# Mutating a minibinder against a TonB C-terminal domain-containing protein

The target is a TonB C-terminal domain-containing protein from an unclassified Erythrobacter.

Target sequence: MNRLLALSAATAALTLTPAALAKTDGDETGAQVAATATGEATPVRLKEWTGDWELMKTSRRMRVWRSHLAYKLTVDAAGEVTGCEITEQFRMRRVSDRLCDVLSAHHMFEPAHDASGTPVEGSYVSRISYMDVRDRLEAD

Starting binder sequence: QRERDIEKFRELLEEKLKGREVDEDDLLQILVGNEDLNPLVLNMSNDEIKDVLSDFGIDVSDKFINLAKFMIRLQQ

Here is the predicted structure of the unmutated complex.
Amino acid sequence: MNRLLALSAATAALTLTPAALAKTDGDETGAQVAATATGEATPVRLKEWTGDWELMKTSRRMRVWRSHLAYKLTVDAAGEVTGCEITEQFRMRRVSDRLCDVLSAHHMFEPAHDASGTPVEGSYVSRISYMDVRDRLEAD
Amino acid sequence: QRERDIEKFRELLEEKLKGREVDEDDLLQILVGNEDLNPLVLNMSNDEIKDVLSDFGIDVSDKFINLAKFMIRLQQ
């Protein structure tokens, strides 16, 4: 009995309910509504953003003078970024293209799932604050 | 020299603003994109910059000024 309860730590991985794993800190305005494990679809989930320095360097090279960057990523069923749109457009498309290269390369996702639990294409709408990027890069 | 820098900053800023209302992105473009303002922004304290901007009815955070200074340093 007690040893089976100790082995429940291994079965605790089976308690990975989408609702418990849907809790994310530092919601970067990804206004995604976490679905329950009761057969509801789940949205794209950001696992990691690693692009602070590359974003700042690219933005400097492209002469971006904004406090934020608003964008939309298309994420396929494998969790790969397959589309990127700068939703507050720049006058020159080349600027958007270079920023999208950084965004696509530095987001890591869990894909969306349909109500059956099958991975499906989804989107991730977000906004990065350049003030927050600077603060993270120069944090004490 | 500091007082001269503050007065030069005020003079140049008035010229760039020309009495128009600017949003945060416009202000960032003014402070970072104008070469004559860059050394003044880097050499003035955040409080000095805020004080001058307040005379133009502009209120900004330390986070904003820190971003502007960081962007200017990246240009160099």

All structures here are computed, so every effect on binding is a prediction rather than a measurement.

## Trial 1: V32Q

With V32Q, predicted binding is far weaker than for the starting design. The binder's V32, in helix 2, rests against the target's W65, whereas the glutamine variant cannot be placed reliably on the target. A compact nonpolar side chain probably suits the tryptophan ring better than a longer, polar amide.

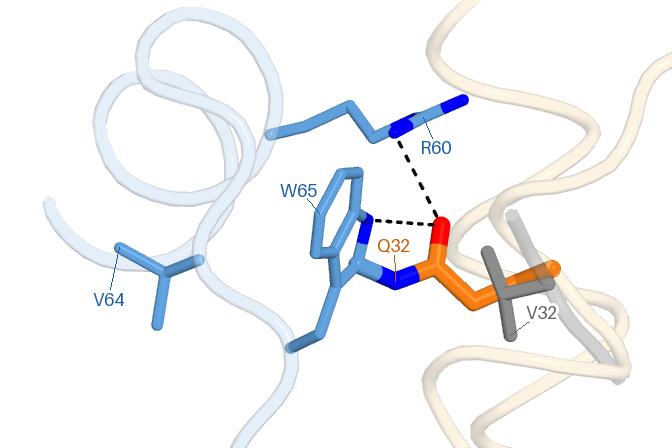
V32Q beside target R60, V64 and W65, with the old side chain gray, the new one orange and target residues blue. These views use one predicted model apiece and draw its polar contacts as dashes; the discussion ignores those that don't recur across predictions.

## Trial 2: L28Q/L67A/Q75V

The L28Q/L67A/Q75V variant ranks far worse. In the starting design, L28 in helix 2 lies against target W65 and R66. In helix 5, L67 meets target Y130 and M131, while Q75 touches target W65 and makes a backbone hydrogen bond to target R60. The variant has no dependable binding mode. Losing both leucines plausibly strips away hydrophobic contact, but the individual effects cannot be separated.

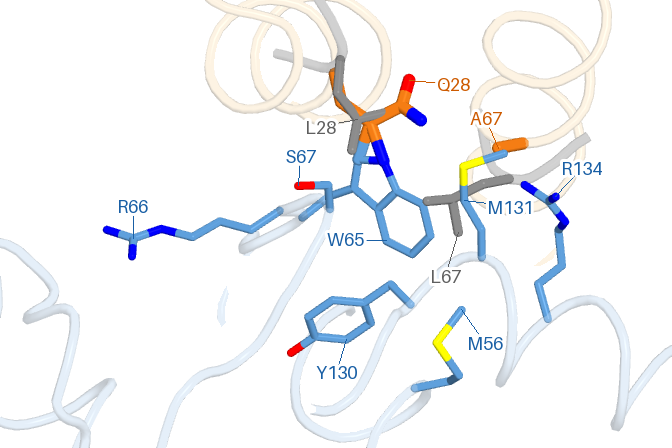
L67A and L28Q with target W65, R66, Y130 and M131.

## Trial 3: L37F

L37F improves predicted binding and becomes the current lead. Position 37 lies in the binder's helix 3, and neither leucine nor phenylalanine there touches the target consistently. The larger ring might help the binder's own packing, but the interface contacts do not explain the gain.

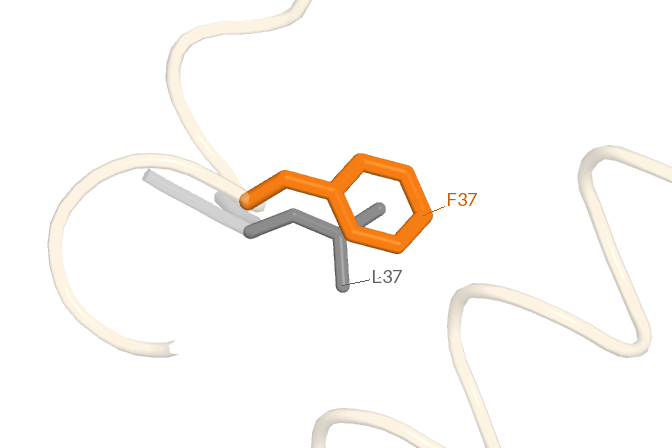
L37F, with no target residue near enough to be drawn.

## Trial 4: N66D

Adding N66D gives a design that ranks worse than the current lead. Binder position 66, in helix 5, leans on target R134 both before and after. An aspartate beside an arginine looks attractive, yet no salt bridge appears in the model, and the retained contact leaves the decline unexplained.

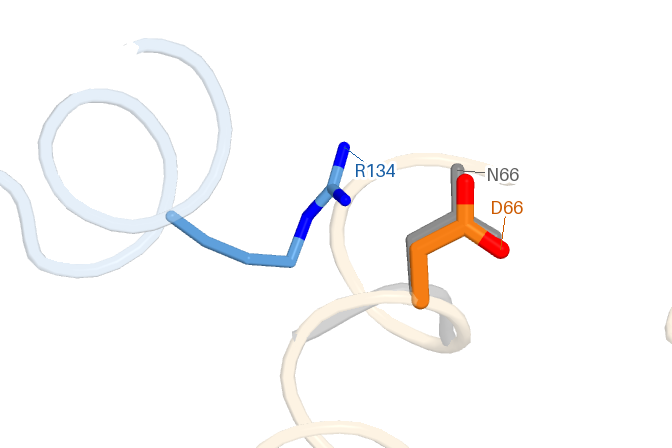
N66D next to target R134.

## Trial 5: L67Q

The L67Q variant is expected to be a much weaker binder. The binder's L67 sits against target Y130 and M131, and with glutamine the modeled complex becomes uncertain. This mutation isolates the position, suggesting that the aromatic ring and methionine need a nonpolar partner. Burying an amide is costly unless it finds hydrogen bonds to replace those with water.

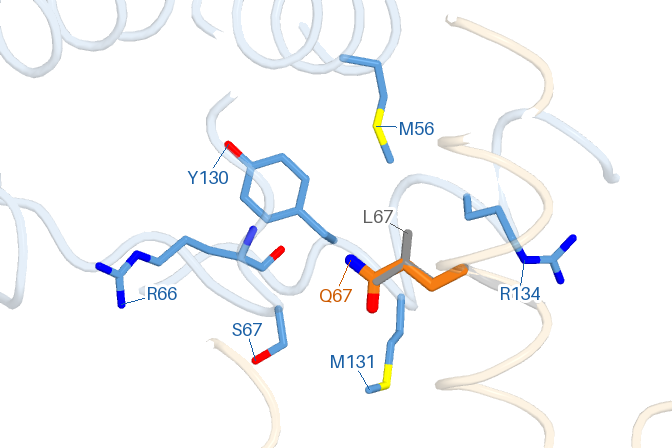
L67Q overlaid on the earlier design's pose, with target M56, Y130, M131 and R134.

## Trial 6: K63R

K63R is predicted to bind more tightly and joins L37F in the current lead. The binder's K63, in helix 5, touches target M131 and forms a salt bridge with target D135. Arginine keeps both, adds a salt bridge to target D132 and hydrogen-bonds to the M131 backbone. Binder F70 also gains contact with target W53. The broad guanidinium group donates hydrogen bonds in several directions, which probably lets it engage this acidic patch more fully than lysine can.

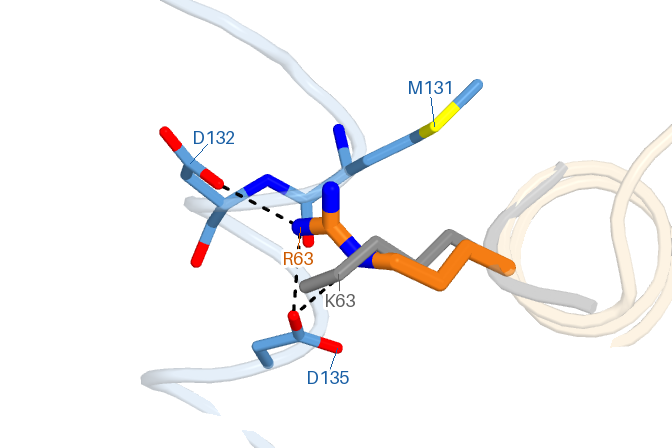
K63R with target M131, D132 and D135.

## Trial 7: E24Q/D25E/L28I

Predicted binding is greatly reduced by E24Q/D25E/L28I, all in the binder's helix 2. Position 24 loses its hydrogen bond to target S67 and only grazes target M131. E25 preserves the aspartate's hydrogen bonds to the S67 side chain and backbone. I28 still meets target W65 and R66, but lacks the leucine's contact with S67. These chemically conservative changes may together disturb a close fit against the target's loop, although none can be blamed individually.

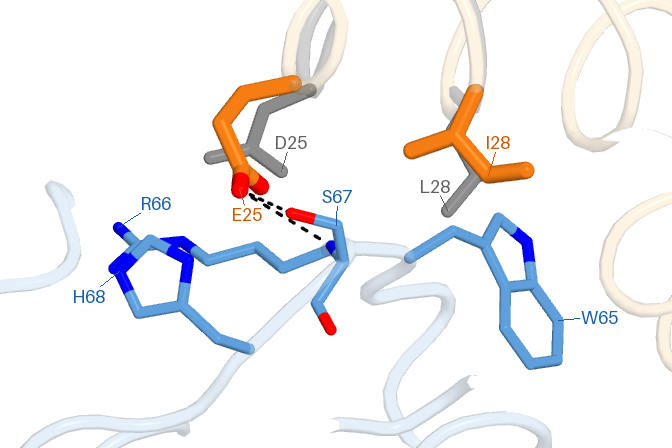
D25E and L28I beside target W65, R66, S67 and H68.

## Trial 8: E24I/D55E/Q75E

E24I/D55E/Q75E leaves predicted binding essentially unchanged, and the current lead stays. Isoleucine at binder position 24 gives up the hydrogen bond to target S67, while position 55, in helix 4, has no lasting target contact in either form. E75 exchanges the glutamine's packing and hydrogen bond with target W65 for contact with target R60. Elsewhere, binder M71 gains a backbone hydrogen bond to R60 but leaves target Y130, and binder L28 leaves S67. The E24 and Q75 hydrogen bonds seem dispensable, though gains could be masking losses.

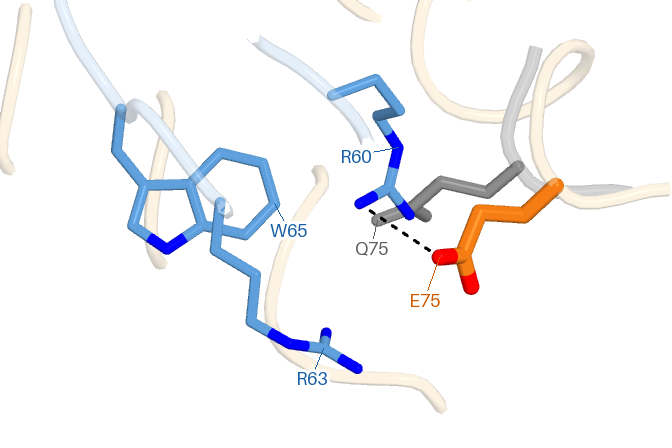
Q75E with target R60, R63 and W65.

## Trial 9: L74Q

With L74Q, the design ranks far worse. The binder's L74, late in helix 5, nestles against target M56 and R60 and makes a backbone hydrogen bond to R60. Glutamine keeps that bond but loses the packing. The value of this position therefore seems to lie in its hydrophobic side chain, which can cover methionine and the aliphatic stem of arginine.

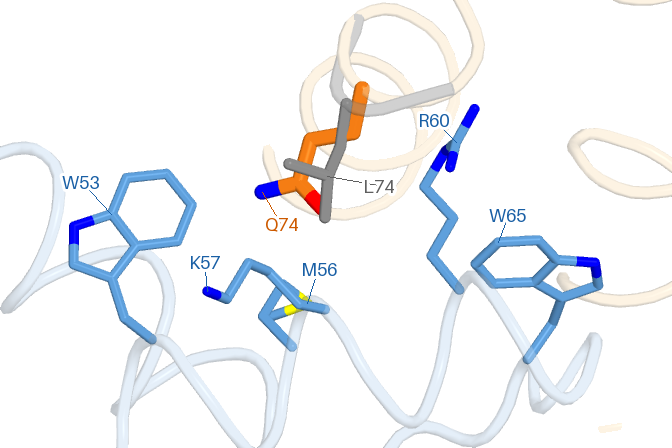
L74Q among target W53, M56, K57, R60 and W65.

## Trial 10: L67W

L67W is predicted to bind much more weakly. In the current lead, binder L67 fits against target Y130, M131 and R134, but the tryptophan variant yields no trustworthy arrangement. Hydrophobicity alone is evidently insufficient, and the rigid indole may be too bulky for the space.

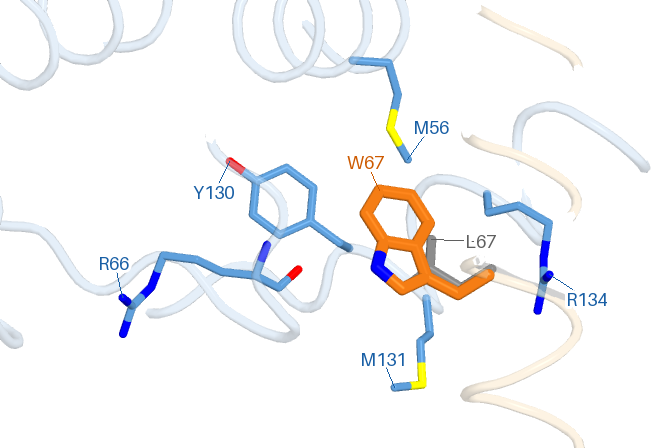
L67W with target M56, Y130, M131 and R134.

## Trial 11: L67H

Predicted binding is also far weaker with L67H. Histidine keeps the contacts with target Y130 and M131 and reaches target M56, but loses target R134. Binder M71 and Q75 gain contact with target R60, while binder L28, N66 and F70 part from target S67, R134 and W53, respectively. A flat, polar ring appears to replace leucine poorly and unsettle the surrounding interface.

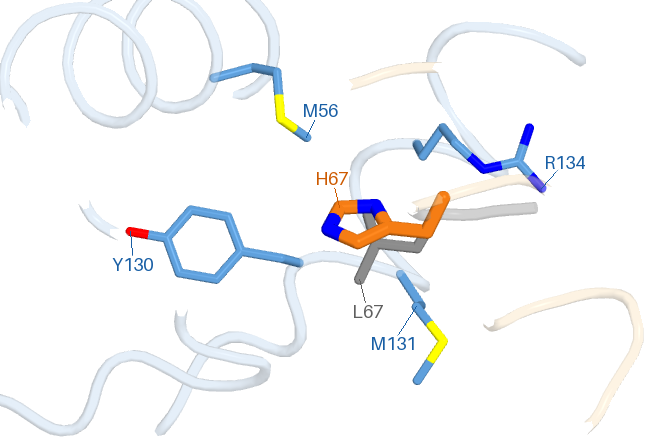
L67H beside target M56, Y130, M131 and R134.

## Trial 12: F64W/L67M/F70K

The combination F64W/L67M/F70K ranks far worse. Along the binder's helix 5, F64 normally touches target M131, L67 occupies its site beside target Y130, and F70 spans target W53, M56, R134, L137 and E138. No convincing complex emerges for the variant. Putting a charge in place of F70 on this largely hydrophobic surface is a plausible cause, but the other mutations may contribute.

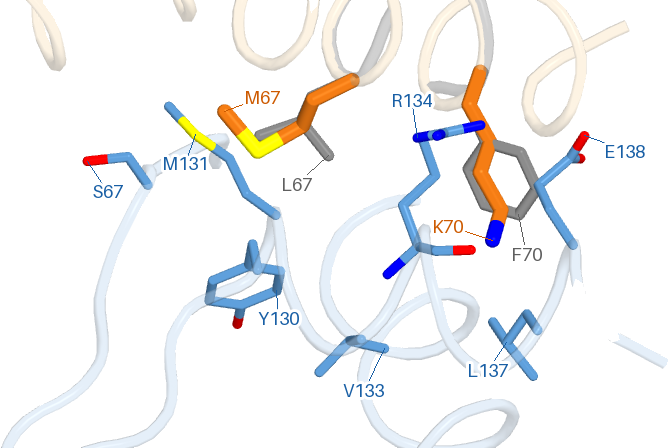
F70K and L67M overlaid on the earlier design's pose, with target Y130, M131, R134, L137 and E138.

## Trial 13: G33I

G33I ranks about level with the current lead and is not carried forward. The binder's G33, in helix 2, only brushes target W65, whereas isoleucine settles against both W65 and target R63. There is apparently room for a side chain here, but added contact does not automatically improve a design.

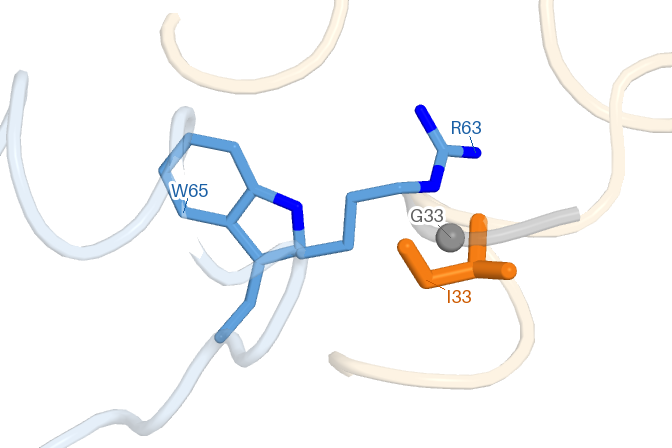
G33I near target R63 and W65.

## Trial 14: Q29N/L67T/F70V

Q29N/L67T/F70V is expected to be a far weaker binder. In the current lead, Q29 in helix 2 hydrogen-bonds to the backbone of target R63 and W65, while binder L67 and F70 cover the surface around target Y130, R134 and L137. The variant's placement is unreliable. Every replacement is smaller, so lost reach and lost hydrophobic coverage could both matter.

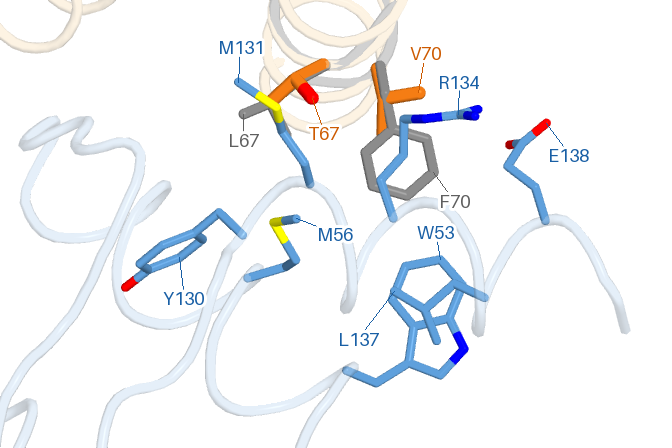
F70V and L67T overlaid on the earlier design's pose, with target M56, Y130, M131, R134 and L137.

## Trial 15: L67Y

L67Y reduces predicted binding, though less severely than the other single mutations at this position. Tyrosine retains target Y130, M131 and R134, adds target M56 and hydrogen-bonds to the backbone of target R66. Binder M71 and Q75 gain target R60, but binder F70 loses target W53 and M71 loses Y130. The new interactions may partly offset an awkward ring, with leucine's size and nonpolar shape still the better fit.

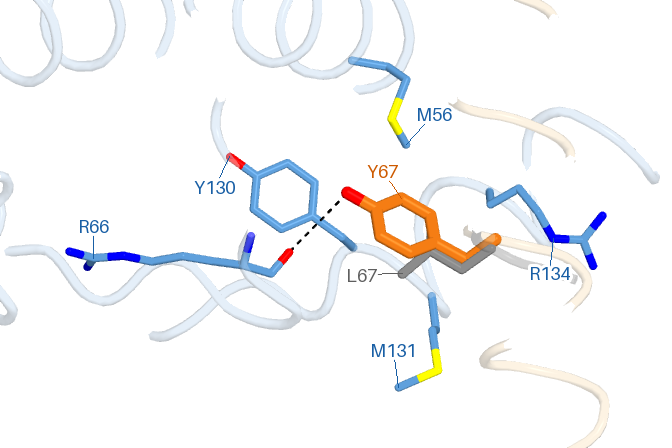
L67Y with target M56, R66, Y130, M131 and R134.

## Trial 16: L28K

The L28K variant ranks far worse. Binder L28 lies against target W65, R66 and S67, and with lysine the model finds no well-defined binding mode. The mutation removes a branched hydrophobic group and brings positive charge close to a target arginine, and either could be unfavorable.

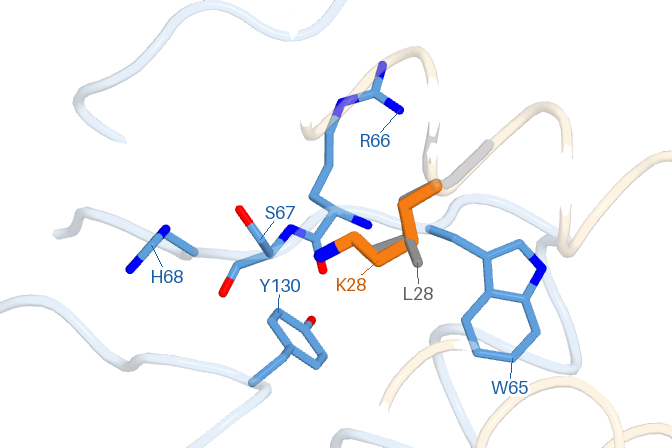
L28K overlaid on the earlier design's pose, with target W65, R66 and S67.

## Trial 17: E24W/R63H/F64M

For E24W/R63H/F64M, predicted binding is much weaker. The replaced binder residues supply E24's hydrogen bond to target S67, R63's salt bridges to target D132 and D135, and the contacts of R63 and F64 with target M131. The variant's position on the target is uncertain. Histidine, shorter and usually neutral, is unlikely to reproduce arginine's interactions, but this trial does not isolate its effect.

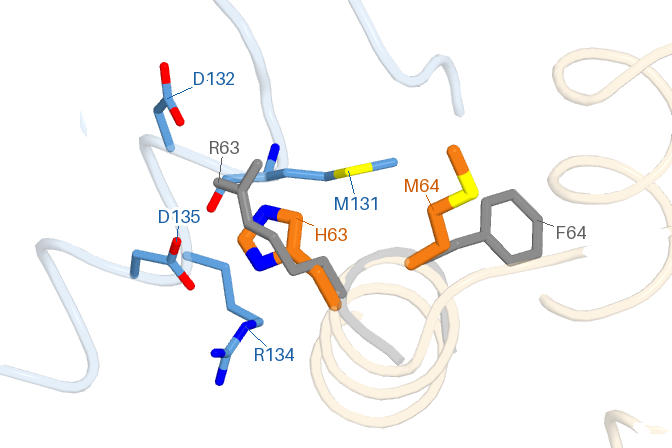
R63H and F64M overlaid on the earlier design's pose, with target M131, D132 and D135.

## Trial 18: R20K/N38H/N66D

R20K/N38H/N66D ranks better, and all three mutations enter the current lead. Binder position 20, in a loop, and position 38, in helix 3, have no persistent target contact before or after. Binder D66 touches target R134 just as the asparagine does. The contacts offer no explanation, and since N66D alone ranks worse on an earlier lead in trial 4, the gain can only be credited to the combination.

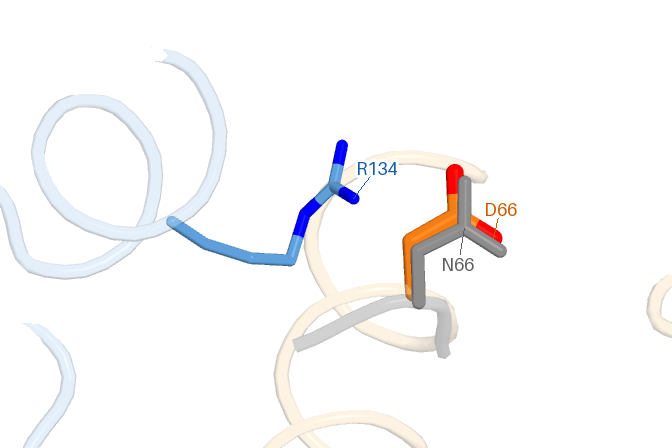
N66D alongside target R134.

## Trial 19: Q75M

With Q75M, predicted binding is about the same, so the current lead is kept. Methionine at binder position 75 maintains the glutamine's contact with target W65 and also reaches target R63. Together with trial 8, this suggests that the position tolerates quite different long side chains.

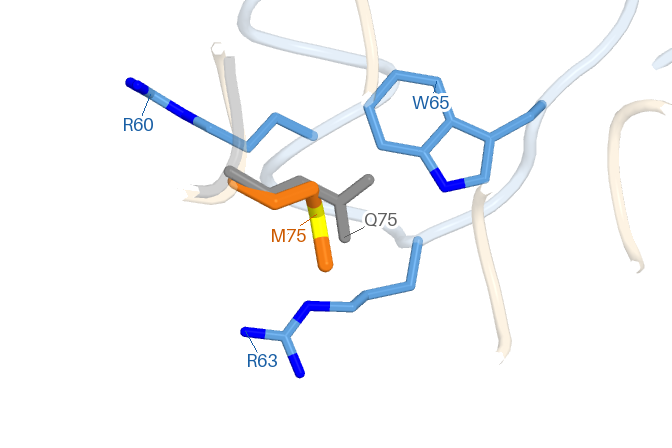
Q75M with target R60, R63 and W65.

## The best design

The best design carries R20K/L37F/N38H/K63R/N66D. It ranks far better than the start, and its interface is predicted with confidence.

Final binder sequence: QRERDIEKFRELLEEKLKGKEVDEDDLLQILVGNEDFHPLVLNMSNDEIKDVLSDFGIDVSDRFIDLAKFMIRLQQ

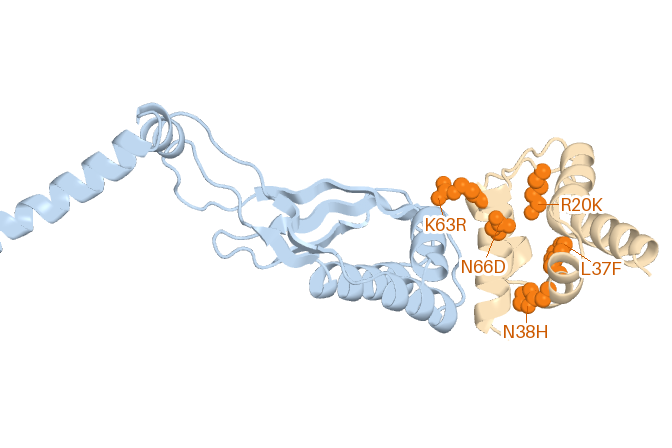
The whole final complex, with the target pale blue, the binder pale orange and side chains that differ from the start as orange spheres.

## What this target wants from a binder

The predictions favor a binder that meets the target's W65 to S67 loop with helix 2 and the neighboring helical surface with helix 5. In helix 2, they favor nonpolar L28 and V32 against target W65. Binder D25 and Q29 hydrogen-bond to the loop, although neither is tested alone.

In helix 5, the predictions favor leucine at position 67, against target Y130, M131 and R134, and at position 74, against target M56. Binder F64, F70 and M71 complete this hydrophobic face, with their importance inferred mainly from contacts. At binder position 63, arginine is preferred to lysine for engaging target D132 and D135. Binder positions 24, 33 and 75 appear more forgiving, and the gains involving positions 20, 37, 38 and 66 remain unexplained.

The changes to avoid, according to the predictions, are glutamine at binder positions 32, 67 or 74, lysine at 28, and aromatic rings at 67. A well-fitting nonpolar side chain at these positions appears to matter more than extra contact.